Client: What surface of the regulatory protein SoxS, from Hafniaceae, does this antibody Fv cover?

Target: MKREKCVIQSFPAVIDWINENIHQGINAADVIRISGYSRSYFLREFQLHHGVSVSSFIKTTRLKASAQKLISTELKIFEVAQEMGFPSQSTFCQIFKGYFNMSPTEFRYRSMRPTML

Starting heavy and light chains: VH: DVQLQESGPSLVKPSQTLSLTCSVTGDSVTSNPWSWIRKFPGNRLEYMGYVDRRGGTYYNPSLKSRISITRDTSKNQYYLDLNSVTTEDTATYYCANGALAYWGQGTLVTVSA VL: DIVLTQSPATLSVTPGNSVSLSCRASQSVIILLHWYQQKSHESPRLLIKADNSRASGIPSRFSGSGSGTDFTLSINSVETEDFGMYFCQQSGGSPKTFGGGTKLEIK

Modelled complex:
């Protein structure tokens, strides 16, 4: 990595940056800013190369990382919401339930049962 | 609706250049990144590279010294050139868009003496 | 290169039953994993996009799950038209790579 560069210049590096920073509540605007591309160029190129919008990518990544944290830790639901950058437990639960069709608590309970055959 | 069609020779001799054409209809060759993928005997798929909307290219490092992807905006086509082929380059070659959502029908190219 | 390992290599199933196909990545691809179906003498057909949404025209019996390194394609109540090869493909690392495939066949 050259220390003269302040901006990520390639799409693969943008993906890596998103993954490393997903827990900090980043959004599409943050990704566009660090990419060094114009908004319209970045959004269109991301879609054309990955088949999904950058916003859908960020949302899905955050939710799946949250689900993993529910399974792998004993953190309370509000702590998971906070660590994953959601503005409140209520918002987290609503979005999580919309995506997974169950609450975070229910998801954790089912994932700990041996019925996952 | 986007349609892609590969064309080119079905038989190429070792050491020659394999050259294929993808004809694009329903979209402009300058409006998307466009890819080449190949499927070897035994069902192994390999991503070869793309040409983007600005004419920039990306090549799989495994092919970098041998591959060239170009386009012709007046014909709405893009091309694959693979140099110095061997029998190991025998495969079905596909063109596709950048997201790999639209694929051509594929064309089998056999490399044999 | 990121290696995608699909298992099982062949899966025999009676129509009407449900199946799960596995794809494991040699390193994290975050969620950037896609699923394709390929029938004999056809080109690959996109089934599941990286955000787990189905591609246009894909029946709701197909669904994807997983992230990081472990991904699953589920087919609820397999129909006779579903038999063929299934591939996973990642775009989280460069170059894009494909799994070796799972052949879904009638039992």
């Amino acid at each position: 990595m050259k220390r003269e560069k302040c901006v990520i210049q390639s799409f693969p590096a943008v993906i890596d940056w998103i993954n490393e920073n997903i827990h900090q509540g980043i959004n599409a605007a943050d990704v566009i800013r660090i990419s060094g591309y114009s908004r319209s160029y970045f959004l269109r190129e991301f879609q054309l190369h990955h088949g999904v919008s950058v916003s859908s990518f960020i949302k899905t990544t955050r939710l799946k990382a949250s689900a993993q944290k529910l399974i792998s830790t004993e953190l309370k639901i509000f702590e998971v919401a906070q660590e994953m950058g959601f503005p409140s437990q209520s918002t987290f639960c609503q979005i999580f339930k919309g995506y997974f069709n169950m609450s975070p608590t229910e998801f954790r309970y089912r994932s700990m049962r041996p019925t996952m055959l | 609706d986007v349609q892609l069609q590969e064309s080119g020779p079905s038989l190429v001799k070792p050491s020659q250049t394999l050259s294929l054409t993808c004809s694009v209809t329903g979209d402009s060759v300058t409006s998307n990144p466009w890819s080449w993928i190949r499927k070897f005997p035994g069902n192994r798929l390999e991503y070869m590279g793309y040409v983007d909307r600005r004419g920039g290219t990306y090549y799989n490092p495994s092919l970098k010294s041998r591959i060239s992807i170009t386009r012709d905006t007046s014909k709405n086509q893009y091309y694959l050139d693979l140099n110095s082929v061997t029998t190991e380059d025998t495969a079905t070659y596909y063109c596709a868009n950048g997201a790999l959502a639209y694929w051509g029908q594929g064309t089998l190219v056999t490399v044999s003496a | 290169d990121i290696v995608l390992t699909q298992s099982p290599a062949t899966l025999s199933v009676t129509p009407g039953n449900s199946v799960s196909l596995s794809c494991r990545a040699s390193q994290s691809v975050i969620i950037l994993l896609h699923w394709y179906q390929q029938k004999s003498h056809e080109s690959p057909r996109l089934l599941i996009k990286a955000d787990n949404s189905r591609a246009s025209g894909i029946p709701s019996r197909f669904s994807g799950s997983g992230s990081g390194t472990d991904f699953t394609l589920s087919i609820n109540s397999v129909e006779t038209e579903d038999f063929g090869m299934y591939f996973c493909q990642q775009s989280g690392g460069s170059p894009k790579t494909f799994g070796g495939g799972t052949k879904l066949e009638i039992k």

Consultant: A mostly helical surface. The heavy chain lies against the stretch from Y41 to H49, while the light chain covers I15, H50, V52, F57 and their neighbours. Every structure and binding effect here is a computational prediction, with no experimental measurement behind it. Numbering runs sequentially along each chain, and residues not marked heavy or light belong to the target.

Client: What happens with heavy R to W at position 54, in CDR-H2, plus light K to F at framework position 49?

Consultant: Heavy R54 rests against Y41, and light K49 grazes G51 and V52. Compared with the starting design, our reference, computed binding goes down sharply. The mutant has no reliable placement. Either aromatic ring might fit poorly, but their effects cannot be separated.

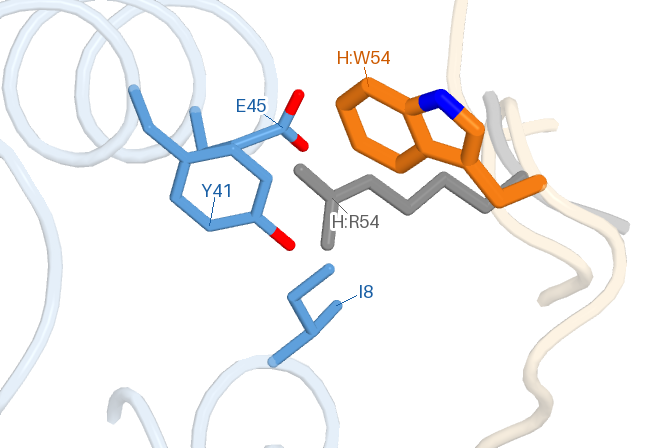
Heavy R to W at position 54 near target I8, Y41 and E45, with the old side chain gray, the new orange and target residues blue. These views use one predicted model apiece and draw its polar contacts as dashes; only those that persist from model to model count as bonds in the text.

Client: And light N to G at position 52, in CDR-L2?

Consultant: The asparagine hydrogen-bonds to K64 and Y99. Removing it is predicted to be very helpful, and this mutant becomes the reference. Glycine only brushes Y99, but the backbone of light D51 gains a hydrogen bond to that tyrosine. Glycine's flexibility probably lets the loop settle better.

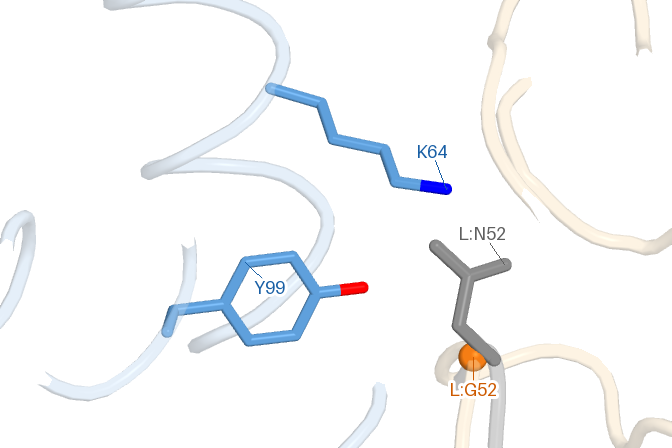
Light N to G at position 52, with target K64 and Y99.

Client: What about light I to T at position 31, in CDR-L1?

Consultant: The isoleucine lies against F57 and T60. Computed binding goes down. Threonine touches T60 and K64 but loses F57, suggesting that the aromatic ring needs a larger, nonpolar partner.

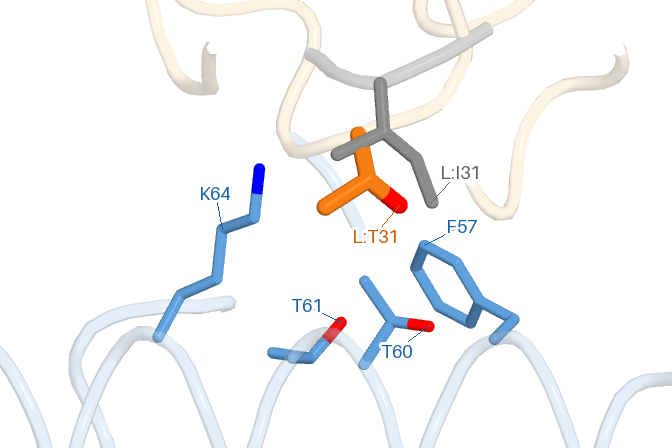
Light I to T at position 31, with target F57, T60, T61 and K64.

Client: Light A to E at position 50, in CDR-L2?

Consultant: That alanine nestles against V52. The substitution is predicted to be very harmful. Glutamate hydrogen-bonds to H50, but the binder shifts, light K96 loses its bond to the H49 backbone, and heavy D52 approaches the similarly charged E45. The spot seems too tight for a long, charged side chain.

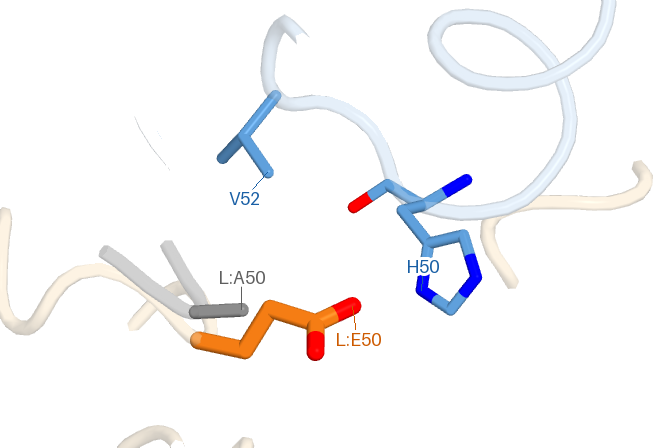
Light A to E at position 50, with target H50 and V52.

Client: How does heavy R to K at position 54 fare?

Consultant: The arginine leans on Y41, and with lysine computed binding goes down. Lysine keeps both the charge and that contact, and light I30 gains a contact with T61, so the contacts leave the drop unexplained.

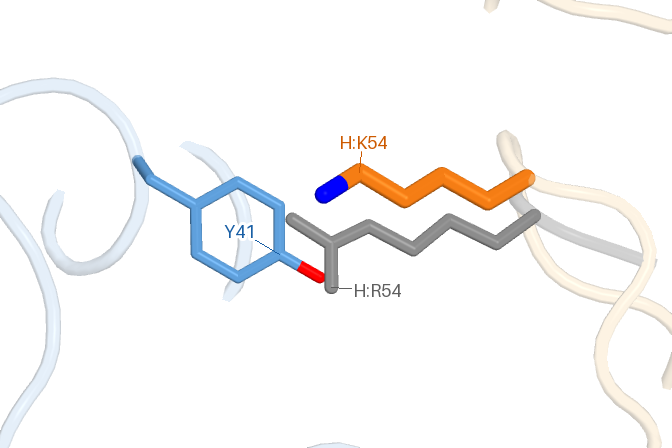
Heavy R to K at position 54, with target Y41.

Client: Light L to G at position 32, in CDR-L1?

Consultant: The leucine touches I15 and F57. Losing it is predicted to be very harmful, leaving no dependable binding arrangement. Glycine presumably opens a gap against this hydrophobic patch.

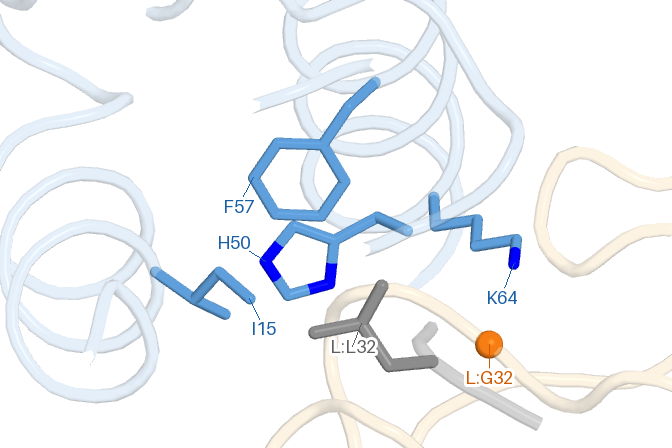
Light L to G at position 32, with target I15, H50, F57 and K64.

Client: Take heavy S to L at position 31, in CDR-H1, with heavy A to L at position 99, in CDR-H3.

Consultant: The serine skims R44 and L48, while the alanine makes a backbone-to-backbone hydrogen bond with L48. Computed binding goes far down. Heavy L31 grazes L48, and heavy L99 keeps the bond while adding contacts with H49, H50 and G51. However, the binder moves, separating light L32 from I15 and breaking light D51's bond to S56. Added bulk at either position may be responsible.

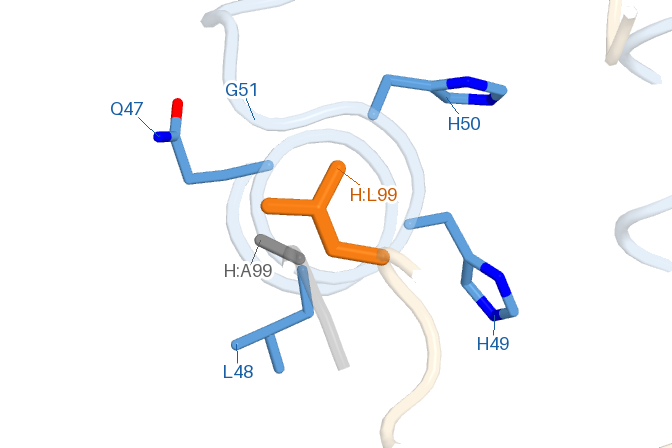
Heavy A to L at position 99, with target Q47, L48, H49, H50 and G51.

Client: And heavy S to T at position 31, with heavy G to L at position 98, in CDR-H3?

Consultant: The serine lightly meets R44 and L48, the glycine L48 and H49. This pair is predicted to be very harmful, and no convincing complex emerges. Leucine may crowd the space glycine leaves, though neither substitution is tested alone.

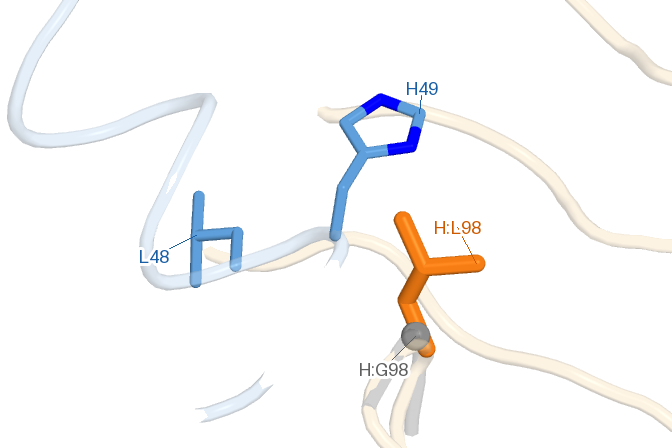
Heavy G to L at position 98, with target L48 and H49.

Client: What of heavy S to W at position 31 and heavy P to T at position 33, both in CDR-H1?

Consultant: The serine is at the fringe of R44 and L48, and the proline sits against L48 and H49. Together the substitutions are predicted to be harmless, without real gain, so the reference stays. Heavy W31 makes a backbone hydrogen bond to R44, while heavy T33 only grazes E45, L48 and H49. A gain may offset a loss.

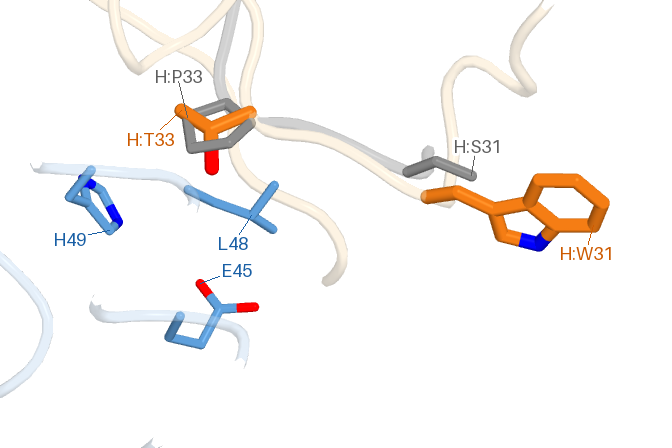
Heavy P to T at position 33 and S to W at position 31, with target E45, L48 and H49.

Client: Heavy R to I at position 54, with light G to S at position 92, in CDR-L3?

Consultant: The arginine contacts Y41, while the glycine has no stable partner. Computed binding goes up, making this the reference. Isoleucine makes no lasting contact, serine just brushes P12, and heavy R53 loses L48. These contacts do not explain the gain, and neither substitution can be credited alone.

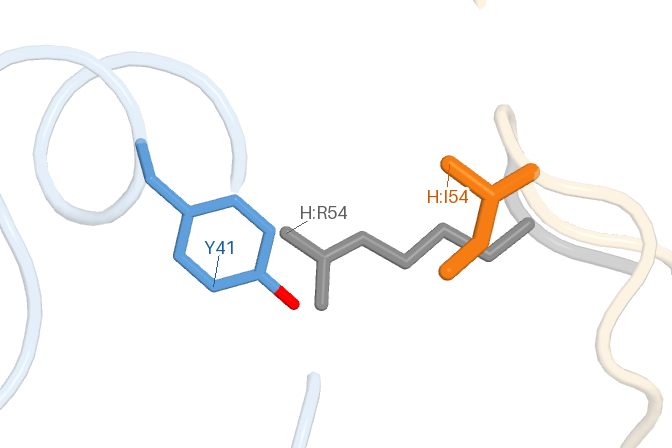
Heavy R to I at position 54, with target Y41.

Client: Heavy N to D at position 32, in CDR-H1?

Consultant: The asparagine only skirts L48. Computed binding is essentially unchanged, and the substitution is not kept. Aspartate touches L48 just as lightly, so this marginal position apparently tolerates the charge.

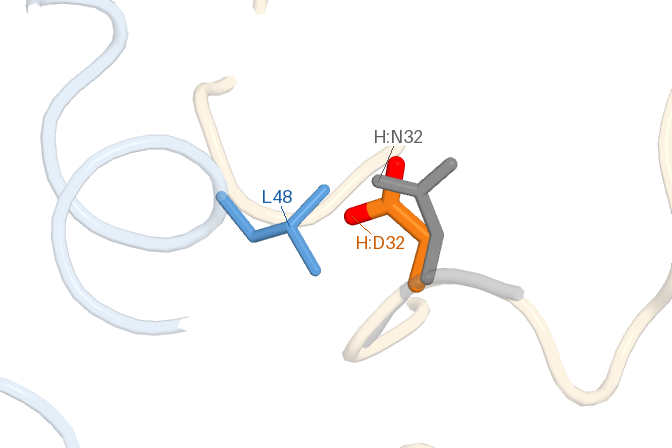
Heavy N to D at position 32, with target L48.

Client: Consider heavy Y to N at position 50, in CDR-H2, with light K to L at position 96, in CDR-L3.

Consultant: Both engage H49, the tyrosine by resting against it and the lysine by hydrogen-bonding to its backbone. Computed binding goes down steeply, and the binder's placement becomes uncertain. Removing two holds on one histidine is the likely cause, though their shares are unknown.

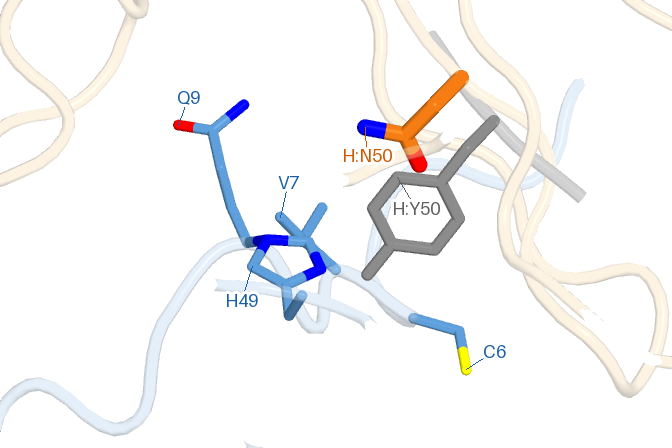
Heavy Y to N at position 50, with target C6, V7, Q9 and H49.

Client: Light H to R at position 34, in CDR-L1?

Consultant: This histidine makes glancing contact with H50. Arginine is predicted to be very harmful, yielding no trustworthy arrangement. There may be no room for its length and charge.

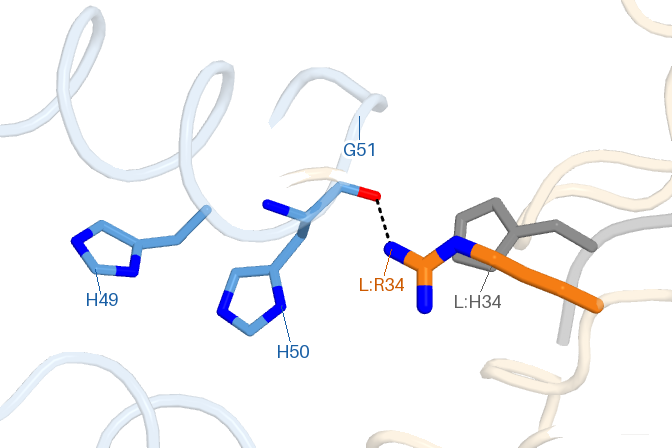
Light H to R at position 34, with target H49, H50 and G51.

Client: Heavy Y to M at position 58, in CDR-H2, plus light S to Q at position 91, in CDR-L3?

Consultant: The tyrosine lies against C6, and the serine hydrogen-bonds to H50. The combination is predicted to be harmful. Methionine finds no steady partner, and glutamine touches H50 without the bond, although light H34 gains one to the H50 backbone. Either loss could matter.

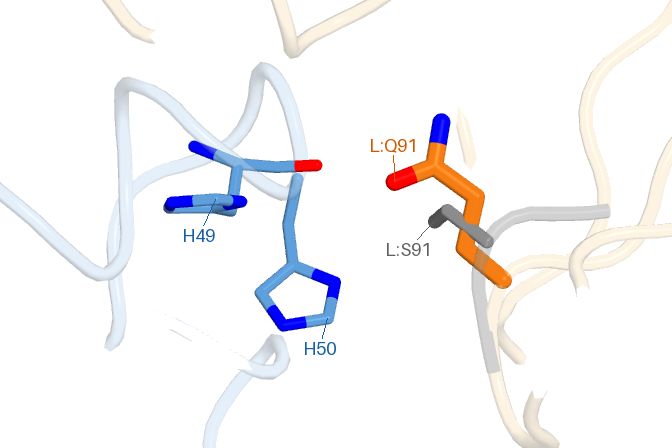
Light S to Q at position 91, with target H49 and H50.

Client: Light S to Y at position 94, in CDR-L3?

Consultant: The serine grazes S10. With tyrosine, computed binding goes down a long way. The new side chain hydrogen-bonds to H49, and heavy R53 regains L48, so the contacts do not account for the drop.

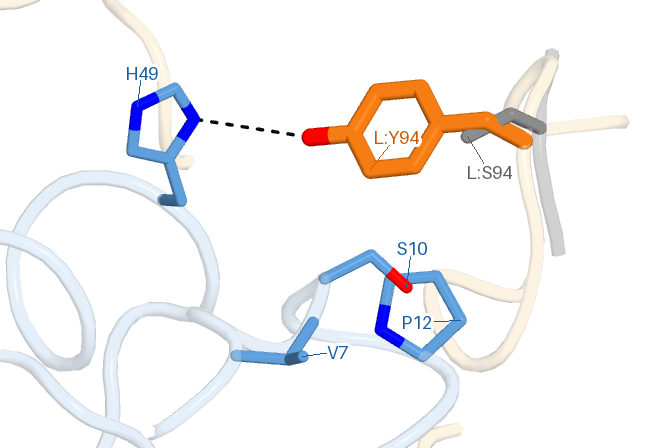
Light S to Y at position 94, with target V7, S10, P12 and H49.

Client: And heavy Y to G at position 58?

Consultant: The ring covers C6, and removing it is predicted to be very harmful. Glycine has no consistent contact, though heavy S31 gains a backbone hydrogen bond to R44. Methionine also loses C6, which suggests the ring supplies useful packing.

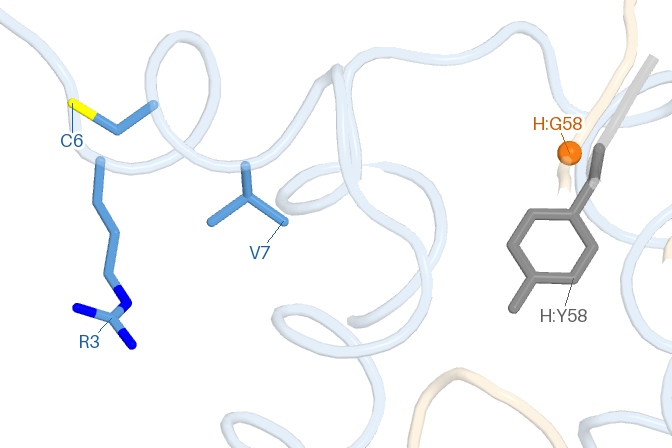
Heavy Y to G at position 58, with target R3, C6 and V7.

Client: Which design comes out best overall?

Consultant: The one carrying light N to G at position 52, heavy R to I at position 54 and light G to S at position 92. Its interface is confidently modelled, and its computed binding is far above the starting design's.

Final chains: VH: DVQLQESGPSLVKPSQTLSLTCSVTGDSVTSNPWSWIRKFPGNRLEYMGYVDRIGGTYYNPSLKSRISITRDTSKNQYYLDLNSVTTEDTATYYCANGALAYWGQGTLVTVSA VL: DIVLTQSPATLSVTPGNSVSLSCRASQSVIILLHWYQQKSHESPRLLIKADGSRASGIPSRFSGSGSGTDFTLSINSVETEDFGMYFCQQSSGSPKTFGGGTKLEIK

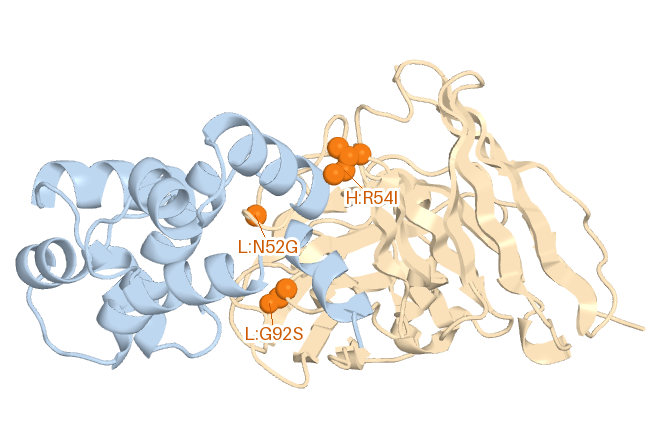
The whole final complex, with the target pale blue, the binder pale orange and side chains that differ from the start as orange spheres.

Client: So what does this target want from a binder?

Consultant: The predictions favor hydrophobic side chains at light 31 and 32 against F57 and I15, and tyrosine at heavy 58 against C6. They favor a small residue at light 50 and glycine at light 52, with light D51 bonding to S56 and Y99. Around L48, H49 and H50, they support keeping heavy Y50, light S91, light K96 and the backbone bond from heavy A99, although substitutions there come only in pairs. Heavy I54 and light S92 are favored together. Avoid arginine at light 34, glutamate at light 50, tyrosine at light 94 and probably bulk at heavy 98 and 99. An extra hydrogen bond does not by itself raise predicted binding.